A phenylalanine on one helix of the gliding motility protein GldC, from Sphingobacteriales bacterium UPWRP_1, is the landmark of this site, which spans helical surface and a C-terminal loop. The binder is a nanobody. All structures and binding changes here are computed predictions, not measurements.

Target sequence: MSQQQPENISRVSEITFSVGLNDSNIPVLLQWDADDHPVKGKKTCKSVLIALWDGDTKNTLRIDLWTKDMEVNEMNHFFFQTLITMSDTFERATGNAELSQKMRMFAQQFAQELKLKPPSGGK

Starting nanobody: EVQLVESGGGVVQPGGSLRLSCAASGSISGVINLAWYRQAPGKQRELVALISGSGGTGSADSVKGRFTISRVNAKDTVYLQMNSLRPEDTALYYCYMLKEEDGRFVEYWGQGTLVTVSS

The two are predicted to dock like this:
């Protein structure tokens, strides 16, 4: 059982997202900033997936946003990379290397079935 | 940039063994995944085996128990040991590297080495 009361907080670090909406309430601009990020100022992105574990309700809350100009191919790459990083996080957080490896294998198969092209720029 | 060069392909009889090598022209430190893919004529490229940066390995069901991926970081080389080869393993085998460079995912592919399994 975790603590019933919060420990002392020594400092607060904020992460902020700004969502620019058009007249139809569709995102057309996503920006983010973080107090601890070495590069200062708002940065632009095209897609954000946020998963929040609510410890009281035992439920995952989701905030899924992407801009109107996010292409399907970009979304496919985004999901591929997200699946890879989620498998790494799962292993570090739980120690379950076997299931993490299965997630990683799925991510690579996911990319193959989508016929993902190499990233632009020839690197 | 990293170049991947596969070697070790050839012609082998069913039930035989081959070991494929993939030499990287740069460091394989910071690697997210190293993998072998294969593509048979008229078929889509498919994942065969994968080894992660942390050393965990896995293989496709079609080759489980027969193929083993490994790596030797000091040589910047990844291997695929292929045992109990079958005619359906005939394919062009590609080395693959997924690496994080300057906060971005970068994919590298080799040109392939041909494995032919025939009697």

Numbering is sequential along each chain, with no antibody scheme applied. At the start, the binder's CDR3 covers target Phe80, Gln81 and Ile84, while its CDR2 and framework lie along the target helix from Gln101 to Gln112. Each trial modifies the best design so far, called the parent sequence.

## Trial 1: E107W

The E107W variant is predicted to gain affinity. Glu107 in the binder's CDR3 has no lasting contact, whereas tryptophan packs against target His77 and Phe80 and the loop from Leu116 to Pro119. Its broad ring probably suits this largely nonpolar patch by spanning helix and loop. The swap is carried forward.

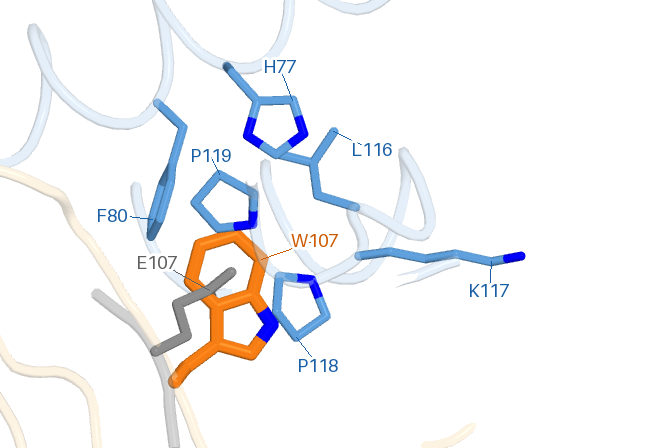
E107W beside target His77, Phe80 and Leu116 to Pro119, with the old side chain gray, the new one orange and target residues blue. Only one of the repeated predictions is pictured each time, with dashes for its possible hydrogen bonds; the text counts only contacts that most of the models share.

## Trial 2: S54R+G58L+W107L

Grafting S54R+G58L+W107L onto the parent sequence greatly loosens its predicted grip. No reliable pose emerges. Binder Ser54 and Gly58 only graze the target beforehand, so losing the Trp107 ring is a plausible cause, though the swaps cannot be separated.

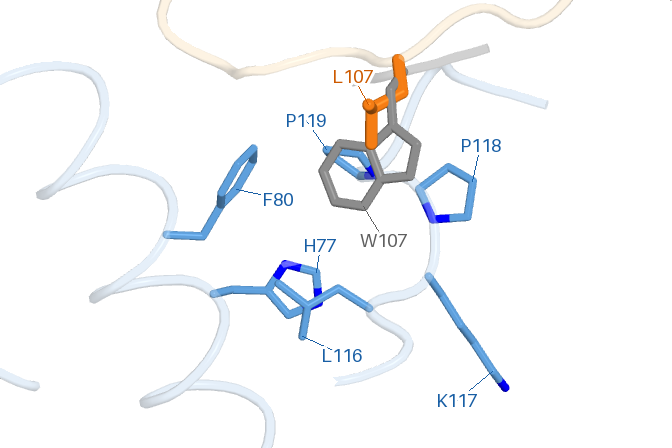
W107L with target His77, Phe80 and Leu116 to Pro119.

## Trial 3: L50T+G58Y+V106K

With L50T+G58Y+V106K, the binder is a much weaker predicted hit, and its placement is uncertain. In the parent sequence, CDR2's Leu50 rests against target Arg104, Met105 and Gln108. Threonine may be too short and polar to replace it, or tyrosine may crowd the space beside binder Gly58.

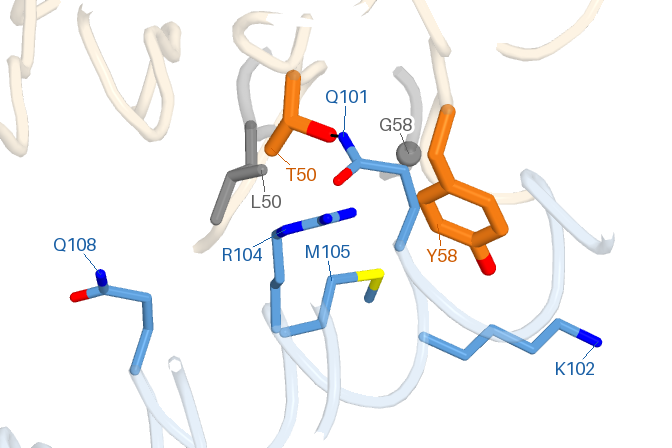
L50T+G58Y with target Gln101, Lys102, Arg104, Met105 and Gln108.

## Trial 4: W107D

For W107D, the computed verdict is strongly destabilizing for binding. The complex has no dependable pose. A short, charged aspartate presumably cannot cover target Phe80 and the loop prolines as tryptophan does.

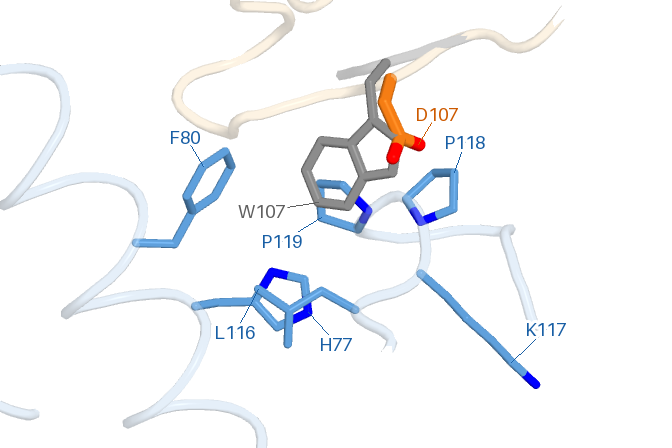
W107D laid onto the parent sequence's pose, with target His77, Phe80 and Leu116 to Pro119.

## Trial 5: L50M

The L50M variant is expected to lose affinity. Methionine keeps the backbone hydrogen bond to target Gln101 and the packing against Arg104, Met105 and Gln108, so the contacts do not explain the loss.

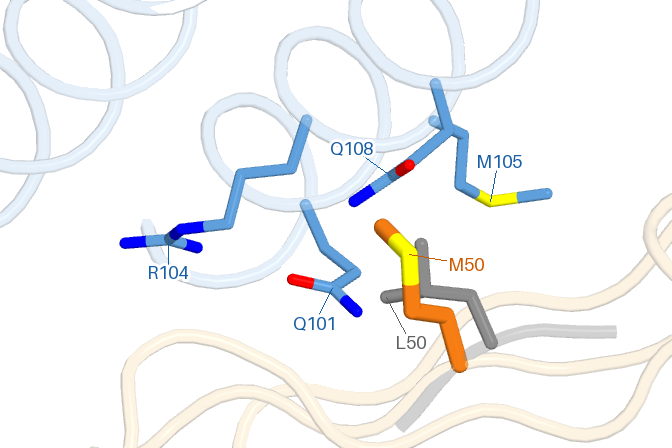
L50M with target Gln101, Arg104, Met105 and Gln108.

## Trial 6: L50D+G58Y+V106I

Adding L50D+G58Y+V106I sharply loosens the modelled grip and leaves no trustworthy pose. Aspartate would put a charge where binder Leu50 meets target Met105, which is probably costly. However, G58Y recurs from trial 3 and could contribute to both losses.

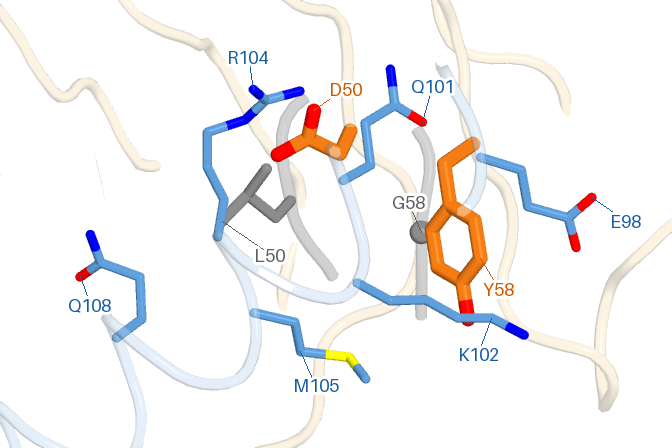
L50D+G58Y with target Glu98, Gln101, Lys102, Arg104, Met105 and Gln108.

## Trial 7: F105W

The binder with F105W is a stronger predicted hit than the parent sequence. CDR3's Phe105 lies against target Gln81 and Ile84, and tryptophan extends that footprint to Thr85, which may explain the gain.

Elsewhere, binder Ile32 gains a backbone hydrogen bond to target Arg104, and binder Asn33 settles against the same arginine. Binder Leu50 loses its bond to target Gln101, and binder Leu98 leaves target Ile84. The swap is kept.

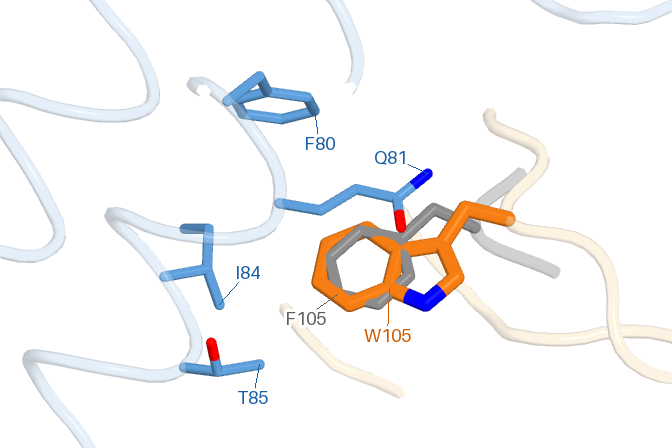
F105W with target Phe80, Gln81, Ile84 and Thr85.

## Trial 8: G58S

The computed verdict on G58S is roughly neutral for binding. Serine turns a glancing CDR2 contact with target Met105 into real packing, while binder Trp107 loses touch with target Phe80. These changes may cancel, and the parent sequence stands.

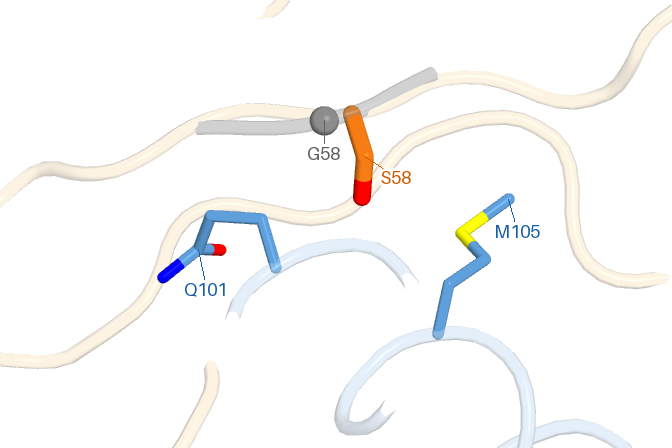
G58S with target Gln101 and Met105.

## Trial 9: S59G

The S59G variant is predicted to keep about the same affinity. Either residue at this CDR2 position only brushes target Met105, suggesting that the hydroxyl contributes little. Binder Trp107 again loses target Phe80, and the swap is not kept.

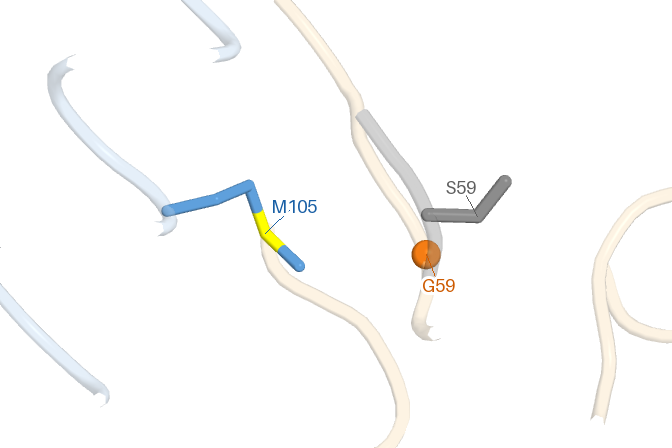
S59G with target Met105.

## Trial 10: S52N+S54R+V106T

Grafting S52N+S54R+V106T onto the parent sequence improves its predicted grip. In CDR2, Asn52 retains serine's packing against target Arg104 and adds a hydrogen bond to target Gln101. Binder Ser54 hardly reaches target Glu91, but arginine forms salt bridges with both Asp88 and Glu91, despite the like charge of target Arg104 nearby. In CDR3, Thr106 just grazes target Pro118, and binder Leu50 regains its backbone bond to target Gln101.

The new polar contacts are a likely explanation, although no swap is isolated. All three are carried forward.

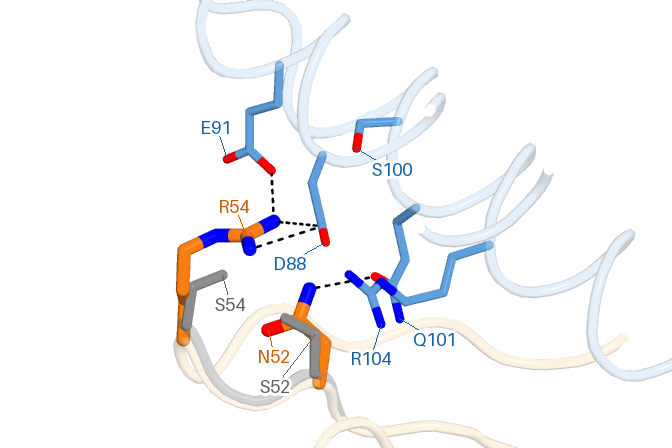
S52N+S54R with target Asp88, Glu91, Ser100, Gln101 and Arg104.

## Trial 11: N52T+R104K+W107E

With N52T+R104K+W107E, the binder is a far weaker predicted hit. Glu107 gives up all of tryptophan's packing, Thr52 lacks the hydrogen bond to target Gln101, and binder Arg54 loses its bridge to target Asp88. The binder's own Arg104 only skims target Ser120, so its replacement probably matters less.

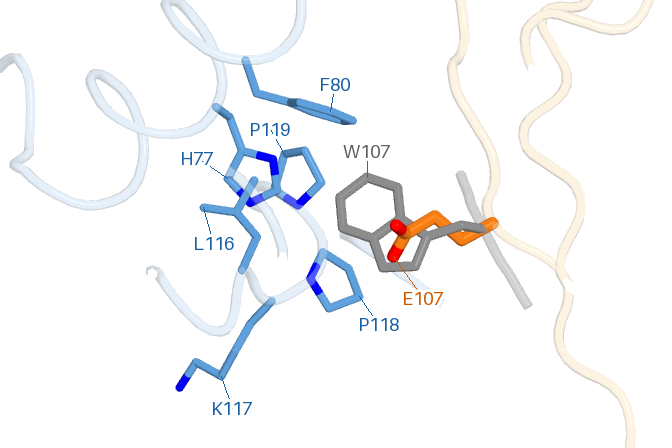
W107E with target His77, Phe80 and Leu116 to Pro119.

## Trial 12: N52T+W105F+W107E

N52T+W105F+W107E is computed to be strongly destabilizing for binding. Both CDR3 tryptophans revert: Phe105 no longer reaches target Thr85, and Glu107 merely brushes target Leu116. Binder positions 52 and 56 also lose hydrogen bonds to target Gln101. The drop fits the individual gains from those tryptophans.

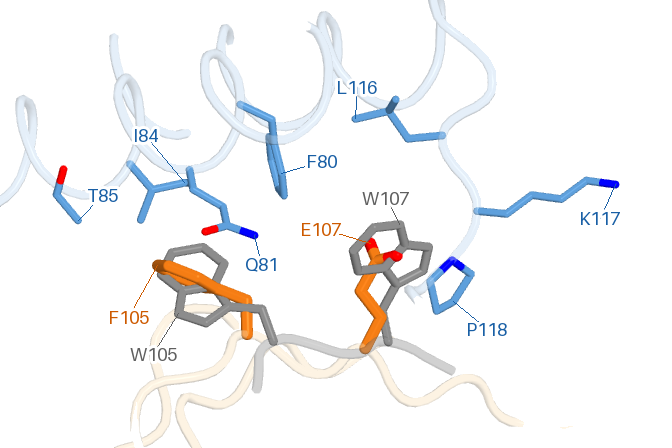
W105F+W107E with target Phe80, Gln81, Ile84, Thr85 and Leu116 to Pro118.

## Trial 13: R54Y+L98F+T106A

The R54Y+L98F+T106A variant is predicted to lose much of its affinity, and it cannot be placed reliably. Tyrosine lacks the charge to pair with target Asp88 and Glu91, and phenylalanine may be too bulky where CDR3's Leu98 meets target Phe80.

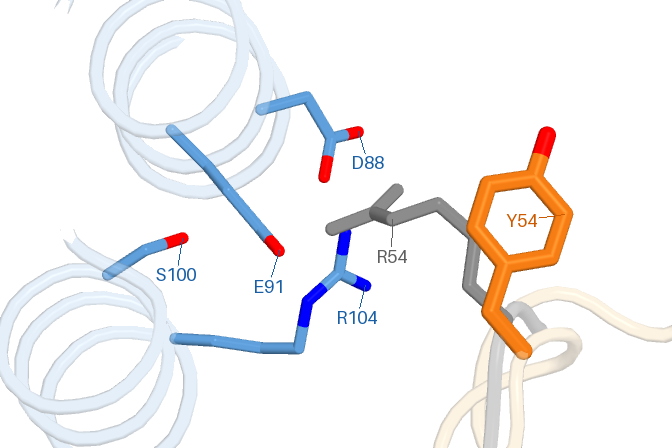
R54Y laid onto the parent sequence's pose, with target Asp88, Glu91, Ser100 and Arg104.

## Trial 14: R54P+Y96W+T106L

Introducing R54P+Y96W+T106L greatly weakens the modelled grip. Proline removes the salt bridges to target Asp88 and Glu91. In CDR3, Trp96 still lies against target Gln108 but lacks tyrosine's hydrogen bond, while Leu106 only skims target Ser120. Binder Tyr37 and Arg45 also stop packing against target Gln112, so several losses may add up.

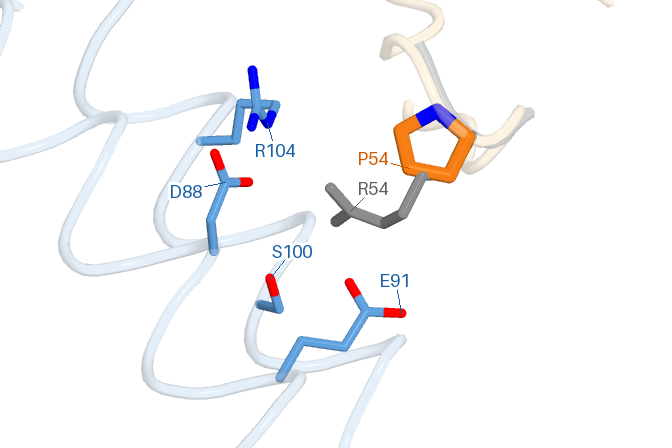
R54P with target Asp88, Glu91, Ser100 and Arg104.

## Trial 15: E100I

The binder with E100I is a comparable predicted hit. Neither side chain at this CDR3 position holds on to the target, which probably explains the tolerance. Binder Trp105 gains a hydrogen bond to target Gln81, while binder Ile32 loses its bond to target Arg104. The parent sequence stays.

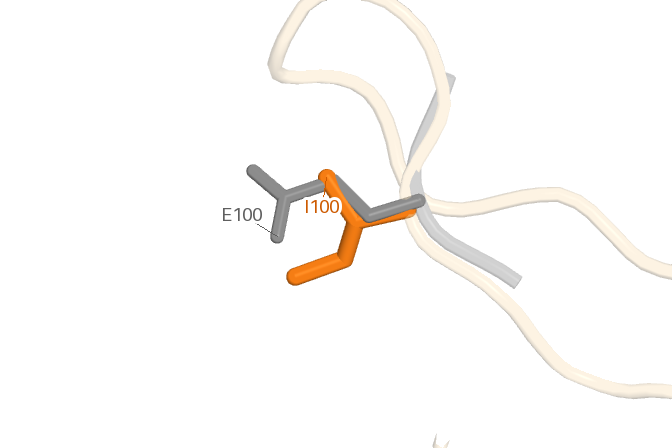
E100I, with no target residue close enough to draw.

## Trial 16: L50F

For L50F, the computed verdict is strongly destabilizing for binding. Phenylalanine lies against target Gln101, Arg104 and Met105, but loses leucine's contact with Gln108 and its backbone bond to Gln101. Framework packing against target Gln112 also goes, despite new backbone bonds elsewhere, suggesting that the rigid ring shifts how the nanobody sits.

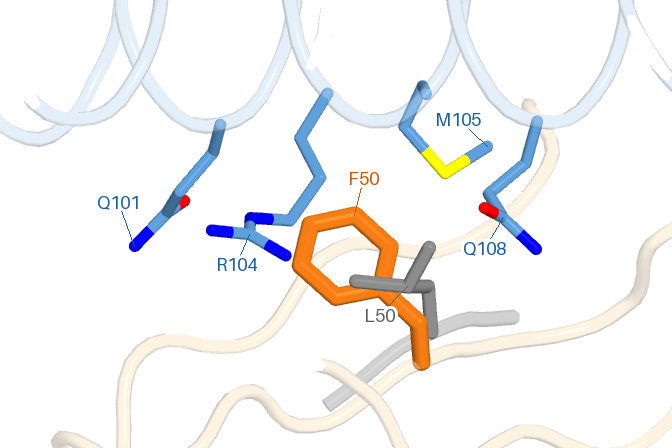
L50F with target Gln101, Arg104, Met105 and Gln108.

## What the predictions favor

The best design comes from trial 10 and carries S52N+S54R+F105W+V106T+E107W. It is predicted to bind far better than the start, with a confidently modelled interface.

Final sequence: EVQLVESGGGVVQPGGSLRLSCAASGSISGVINLAWYRQAPGKQRELVALINGRGGTGSADSVKGRFTISRVNAKDTVYLQMNSLRPEDTALYYCYMLKEEDGRWTWYWGQGTLVTVSS

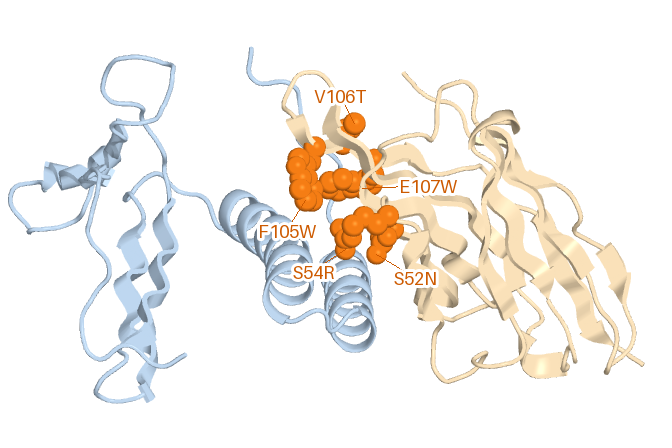
The whole final complex, with the target pale blue, the binder pale orange and side chains that differ from the start as orange spheres.

The predictions most clearly favor large aromatics in CDR3: Trp107 between target Phe80 and the C-terminal loop, and Trp105 across target Gln81, Ile84 and Thr85. In CDR2 they favor Leu50 over even methionine or phenylalanine. They also support a positive Arg54 facing target Asp88 and Glu91, and a hydrogen-bonding Asn52 at target Gln101, although that evidence comes from combined swaps. The same caution applies to keeping binder Tyr96 and Leu98.

Acidic residues at binder position 107 are best avoided, and bulk at 58 is suspect because it appears only in combinations predicted to bind far worse. The swaps tried at peripheral binder positions 59 and 100 make little predicted difference.